Designing a minibinder against a bacterial nucleotidyltransferase

The target was a bacterial nucleotidyltransferase: MQKDDLVYLGHMLDTARKAFDKTRGKGRLDYDGDENLRLALAHLIQIIGEAARRVSSEGRTSHPEIPWSDIMGMRHKVVHDYLDVDEDIVWEVVTSDLPSLVSALERIVPPEEVGA

The starting minibinder was: MTEEERRLAARAEELEAQVDELEAEEKRYMARWKALKEDPGGDEAEVKRVAERLLEIFKEKDALFVQLQEVEKRLHEAREARAAQ

All structures and outcomes here were computed, not measured in an experiment.

The first candidate combined L55V, F58Y and L68G, a large setback for predicted binding. On the binder's second helix, Leu55 had rested against target Asp81 and Leu83, and Phe58 against target His76, Val79 and Leu83, while binder Leu68 lay at the fringe. No reliable complex emerged. Disturbed packing or the loss of Leu68 could have been responsible.

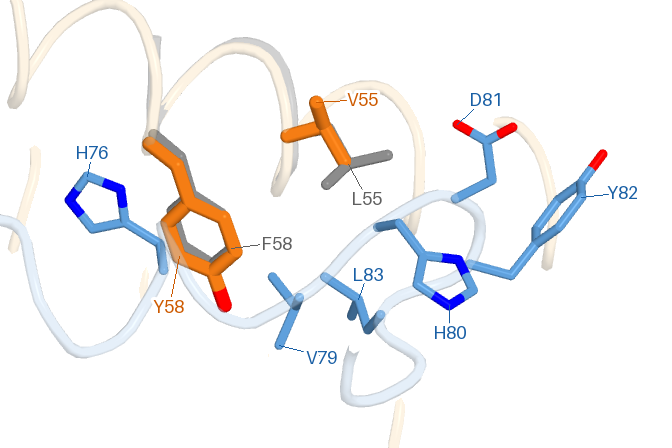
F58Y and L55V overlaid on the parent's pose near target His76, Val79 and Leu83, with old side chains gray, new ones orange and target residues blue. The close-ups each come from a single predicted structure, whose polar contacts are dashed; some don't hold up in repeat predictions, and the text doesn't count them.

Q69D, E72Y and H76R, placed in the parent sequence, seemed highly unfavorable to modelled binding. On helix 2, Gln69 had hydrogen-bonded to target Trp68 and Ser69, binder Glu72 had formed a salt bridge with target Arg60, and binder His76 had bonded to the backbone of target Thr61. The candidate could not be placed confidently, perhaps because this polar network was disrupted.

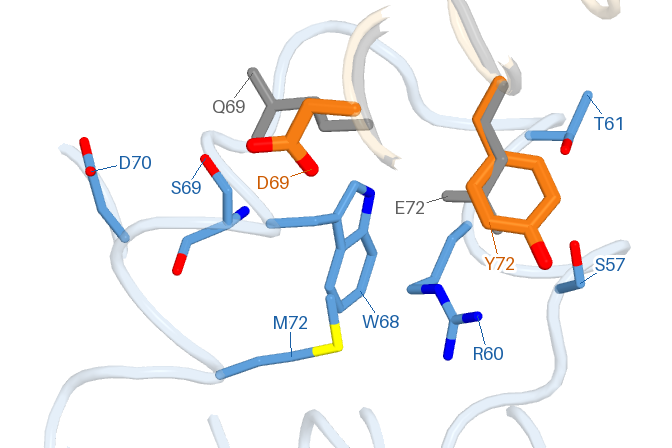
Q69D and E72Y overlaid on the parent's pose near target Arg60, Thr61 and Ser69.

D62L with Q69E versus the parent sequence gave the parent a large predicted advantage. Binder Asp62 had hydrogen-bonded to target His76, which a leucine side chain cannot do, and glutamate lacks the donor group Gln69 offered near target Ser69. Either might explain why no dependable pose appeared.

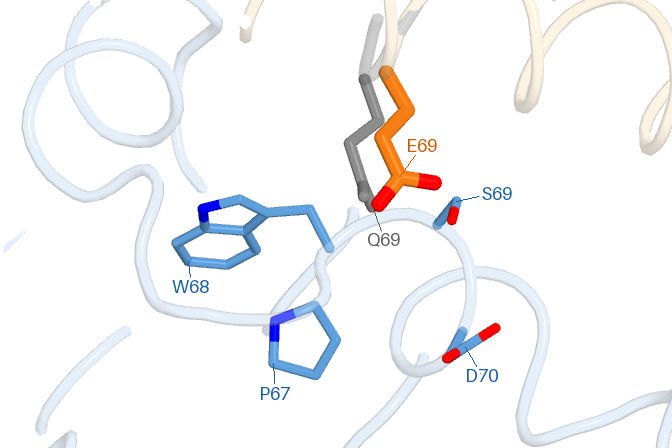
Q69E overlaid on the parent's pose near target Trp68, Ser69 and Asp70.

Under V19E, L68Y and H76T, the predicted interface became much weaker. Val19, on the binder's first helix, had leaned on target Arg53, and binder His76 on target Thr61 and Pro64, while Leu68 had only grazed target Arg60 and Met72. With the new pose uncertain, no single replacement could be blamed.

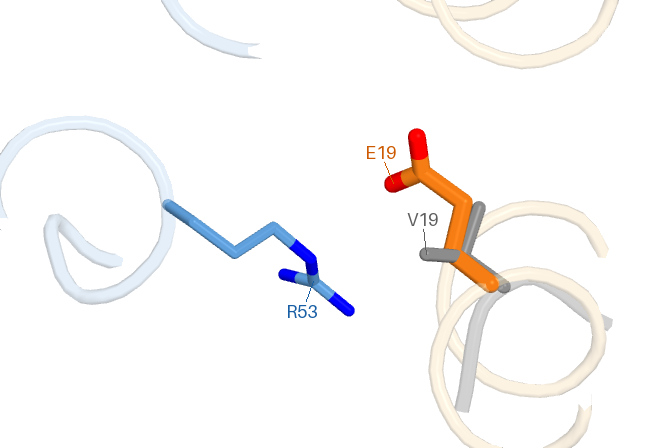
V19E overlaid on the parent's pose beside target Arg53.

Engineered into the parent sequence, F65M and L68E greatly loosened computed binding. Phe65, on helix 2, had nestled among target Arg53, Ser69, Met72 and Gly73. Flexible methionine may have filled that site less well than a six-membered ring, though there was no trustworthy complex to check.

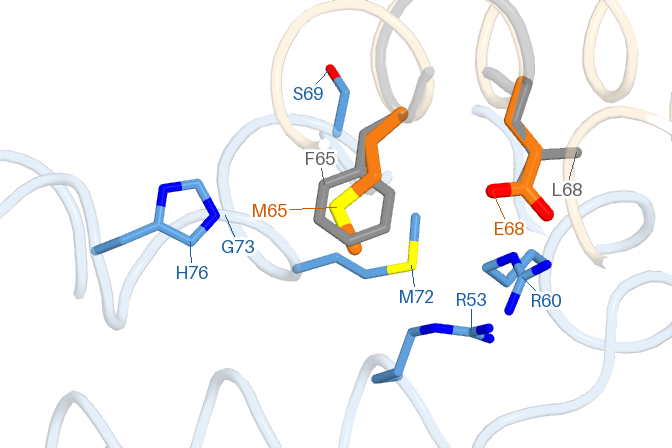
F65M and L68E overlaid on the parent's pose near target Arg53, Arg60 and Met72.

Introduced together, V19W, M30D and F65I were a major setback for predicted binding and left the pose unresolved. Tryptophan added bulk where binder Val19 had met target Arg53, and aspartate added charge where Met30 had brushed target Arg75 and Leu83. Once again, losing the binder's ring at position 65 was a plausible contributor.

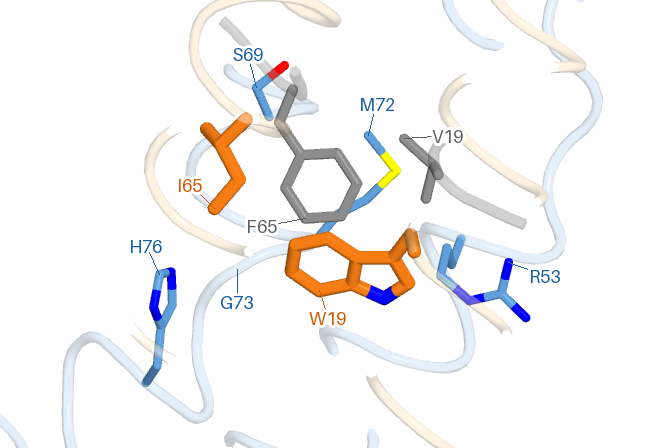
F65I and V19W with target Arg53, Ser69, Met72 and Gly73.

W33F and F65Y appeared favorable to modelled binding. Phe33, on helix 1, kept tryptophan's contact with target Leu83, and Tyr65 kept phenylalanine's with target Arg53, Ser69, Met72 and Gly73, although binder Glu23 stopped packing against target Arg53. A ring bearing a hydroxyl may have suited this partly polar site, but the contacts did not reveal which replacement helped. Both were carried forward.

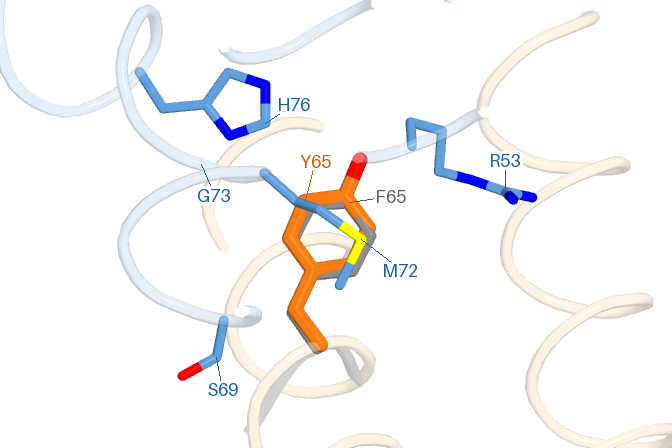
F65Y with target Arg53, Ser69, Met72 and Gly73.

K48Y with F58T versus the new parent sequence went heavily to the parent in predicted binding. On helix 2, Lys48 had lain against target Tyr82, and Phe58 had spanned target Arg75, His76, Val79 and Leu83. Small, polar threonine may have left that patch uncovered with nothing to compensate, but the candidate's placement was too uncertain to tell.

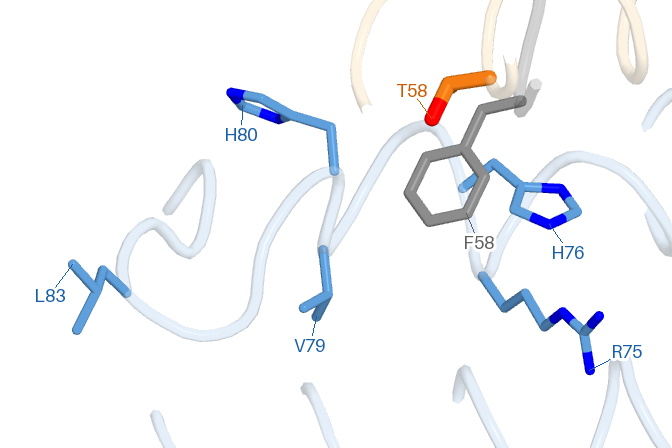
F58T with target Arg75, His76, Val79 and Leu83.

Under A9M and V71T, the computed interface became stronger. Neither Ala9 on helix 1 nor Val71 on helix 2 had touched the target consistently. Met9 just reached target Glu58, binder Thr71 made no lasting contact, and binder Val19 eased away from target Arg53. These contacts did not explain the gain, but the candidate became the parent sequence.

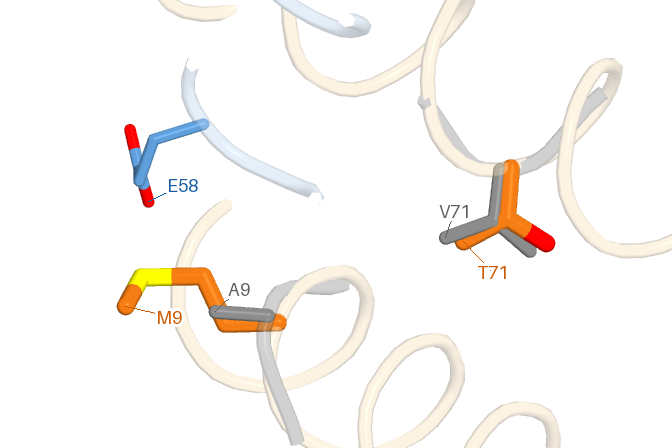
A9M and V71T with target Glu58.

Built into that parent, Y65W and H76R sharply loosened predicted binding, leaving no credible pose. Tryptophan may have been too large for the site around target Met72 and Gly73, which had accepted phenylalanine and tyrosine. However, binder His76, which had engaged target Thr61 and Pro64, had also been replaced in two earlier losing candidates.

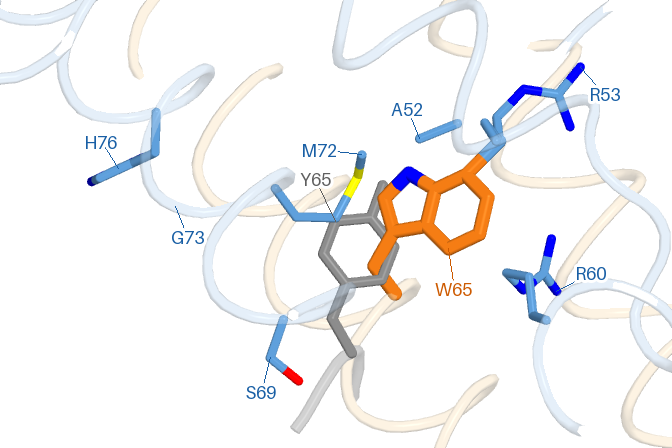
Y65W with target Arg53, Ser69, Met72 and Gly73.

Introduced into the binder, V19A and L68R were a severe setback for modelled binding. Val19 had only skimmed target Arg53, and Leu68 had barely reached target Arg60, so the old contacts said little about why the pose became unreliable. A new arginine might have been repelled by target Arg60, although the leucine itself may have mattered more than its successor's charge.

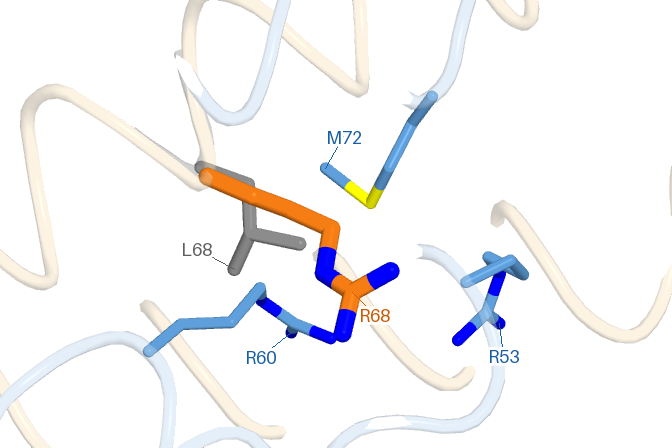
L68R overlaid on the parent's pose near target Arg53, Arg60 and Met72.

L55S, V66R and L68V, all on helix 2, seemed strongly unfavorable to predicted binding. Serine offered little of the greasy surface that Leu55 had set against target Leu83, and arginine added bulk and charge where Val66 had lightly touched target Ser69. Without a convincing complex, neither could be separated from the loss of binder Leu68.

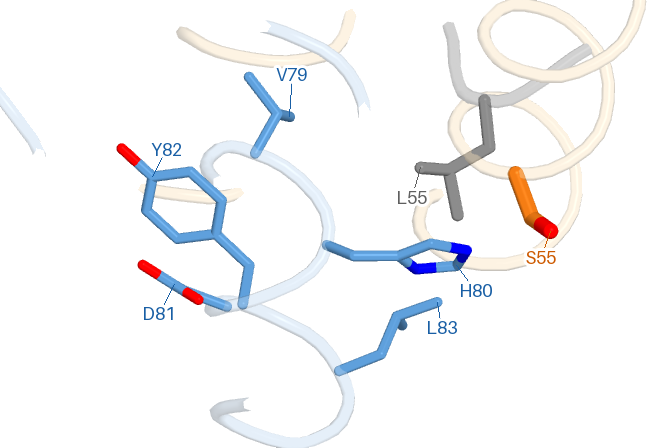
L55S with target Asp81, Tyr82 and Leu83.

K48R with L68V versus the parent sequence left the parent far ahead in computed binding. Arg48 still rested on target Tyr82, and Val68 grazed target Arg60 as leucine had, but binder Arg79 lost its salt bridge to target Glu58. The contacts at the replaced positions did not explain so large a drop. Every candidate lacking Leu68 had fared badly, suggesting that it helped support the binder's shape, though it was never replaced alone.

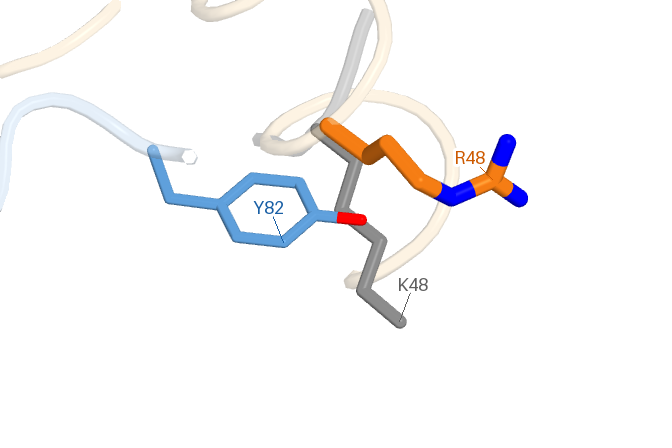
K48R with target Tyr82.

Under A51V, F58S and K61Q, the predicted interface became neither clearly stronger nor weaker, and the parent sequence was kept. On helix 2, Val51 gave up alanine's contact with target Tyr82 and just brushed target Asp81. Ser58 still met target His76, lost the ring's reach to target Val79 and Leu83, and hydrogen-bonded to target Tyr82. Gln61 kept lysine's contact with target His76 and added a hydrogen bond. Target Tyr82 also parted from binder Lys48, bonded to binder Glu26 and took over from target Leu83 as the partner of binder Met30 and Leu54. The new contacts may have offset the lost ones.

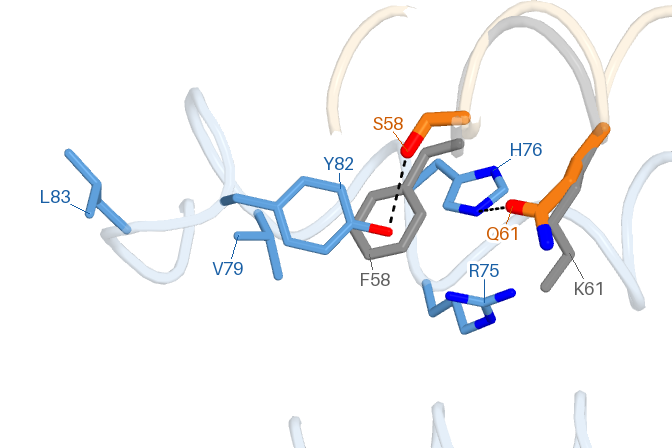
F58S and K61Q with target His76, Val79, Tyr82 and Leu83.

Engineered into the parent sequence, M30D and V66H loosened modelled binding. Asp30, on helix 1, traded methionine's packing against target Leu83 for a salt bridge with target Arg75, while His66, like valine, hardly touched target Ser69. Binder Val19 returned to target Arg53, but binder Leu54 and Leu55 both came away from target Leu83. The new charge pair apparently did not make up for the lost hydrophobic cluster.

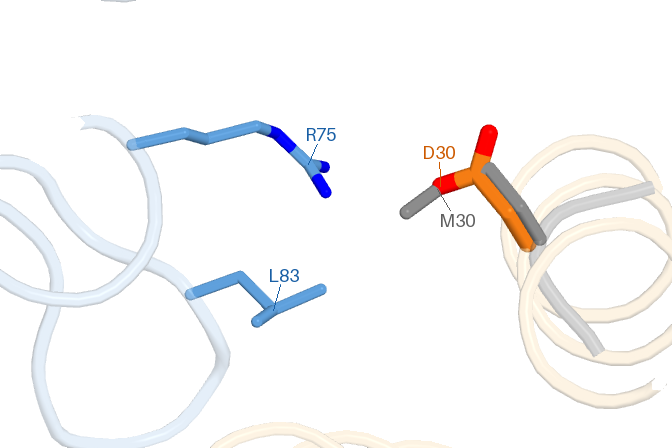
M30D with target Arg75 and Leu83.

Introduced together, E13R, A45G and K61V were an improvement for predicted binding. Positions 13 on helix 1 and 45 on helix 2 made no consistent target contact before or after, and Val61 sat against target His76 as lysine had. Elsewhere, binder Glu26 gained packing and a hydrogen bond with target His76, and binder Tyr65 bonded to target Arg75. The shorter, uncharged valine may have freed Glu26 to engage the target, though its effect was not isolated. All three were carried forward.

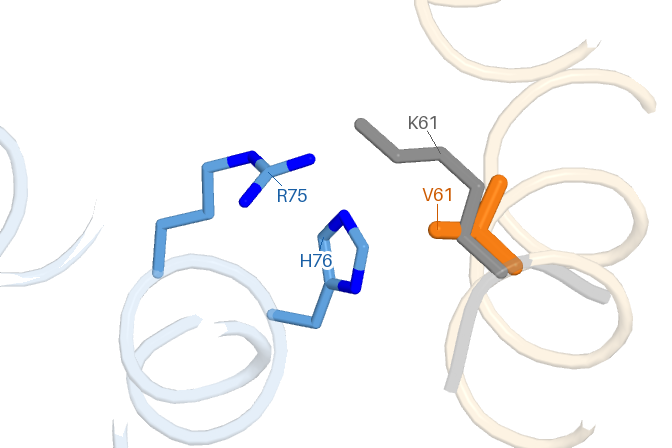
K61V with target Arg75 and His76.

E23D, Q69L and E72Y, placed in this parent sequence, appeared very unfavorable to computed binding and gave no dependable complex. On helix 1, aspartate shortened the side chain that had formed a salt bridge with target Arg53. Leucine could not reproduce Gln69's hydrogen bonds to target Ser69, and tyrosine lacked the charge that had paired Glu72 with target Arg60. Any of these could have contributed.

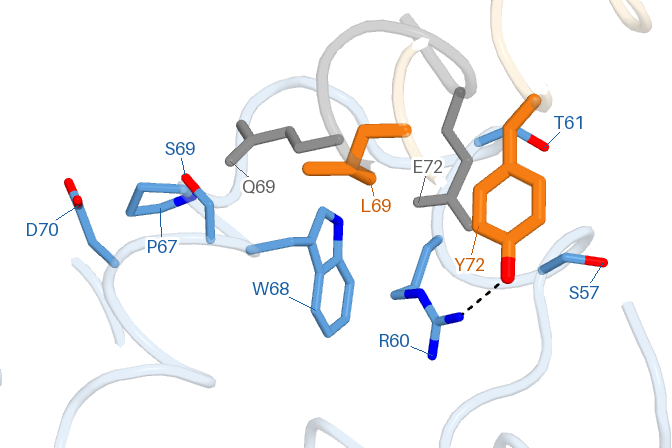
Q69L and E72Y with target Ser57, Arg60, Thr61 and Ser69.

The best design overall carried A9M, E13R, W33F, A45G, K61V, F65Y and V71T, and was predicted to bind far better than the starting minibinder, with a confidently modelled interface. Its sequence was: MTEEERRLMARARELEAQVDELEAEEKRYMARFKALKEDPGGDEGEVKRVAERLLEIFKEVDALYVQLQETEKRLHEAREARAAQ

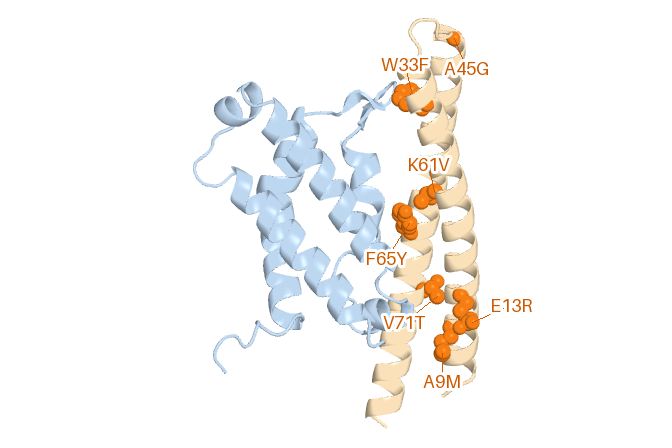
The final complex, with the target pale blue, the binder pale orange and side chains that differ from the start as orange spheres.

The predictions favored a binder that met the target's arginines with acidic side chains. Binder Glu16, Asp20 and Glu23 faced target Arg53, binder Glu16 and Glu72 faced target Arg60, and binder Glu26 faced target Arg75. Hydrogen bonds ran alongside, from binder Asp62 to target His76, binder Gln69 to target Ser69, and binder His76 to target Thr61. Among these polar contacts, binder position 65 did best with tyrosine or phenylalanine, and valine was well accepted at 61. Around target Leu83, the predictions favored a hydrophobic cluster of binder Met30, Phe33, Leu54, Leu55 and Phe58, although serine at 58 was tolerated in a candidate that formed new contacts nearby.

The predictions disfavored candidates that put aspartate at binder position 30, put methionine, isoleucine or tryptophan at 65, altered the polar residues at 62, 69, 72 or 76, or gave up Leu68, despite its slight contact with the target. Because replacements always came in groups, these preferences were inferences from combinations rather than tests of single residues.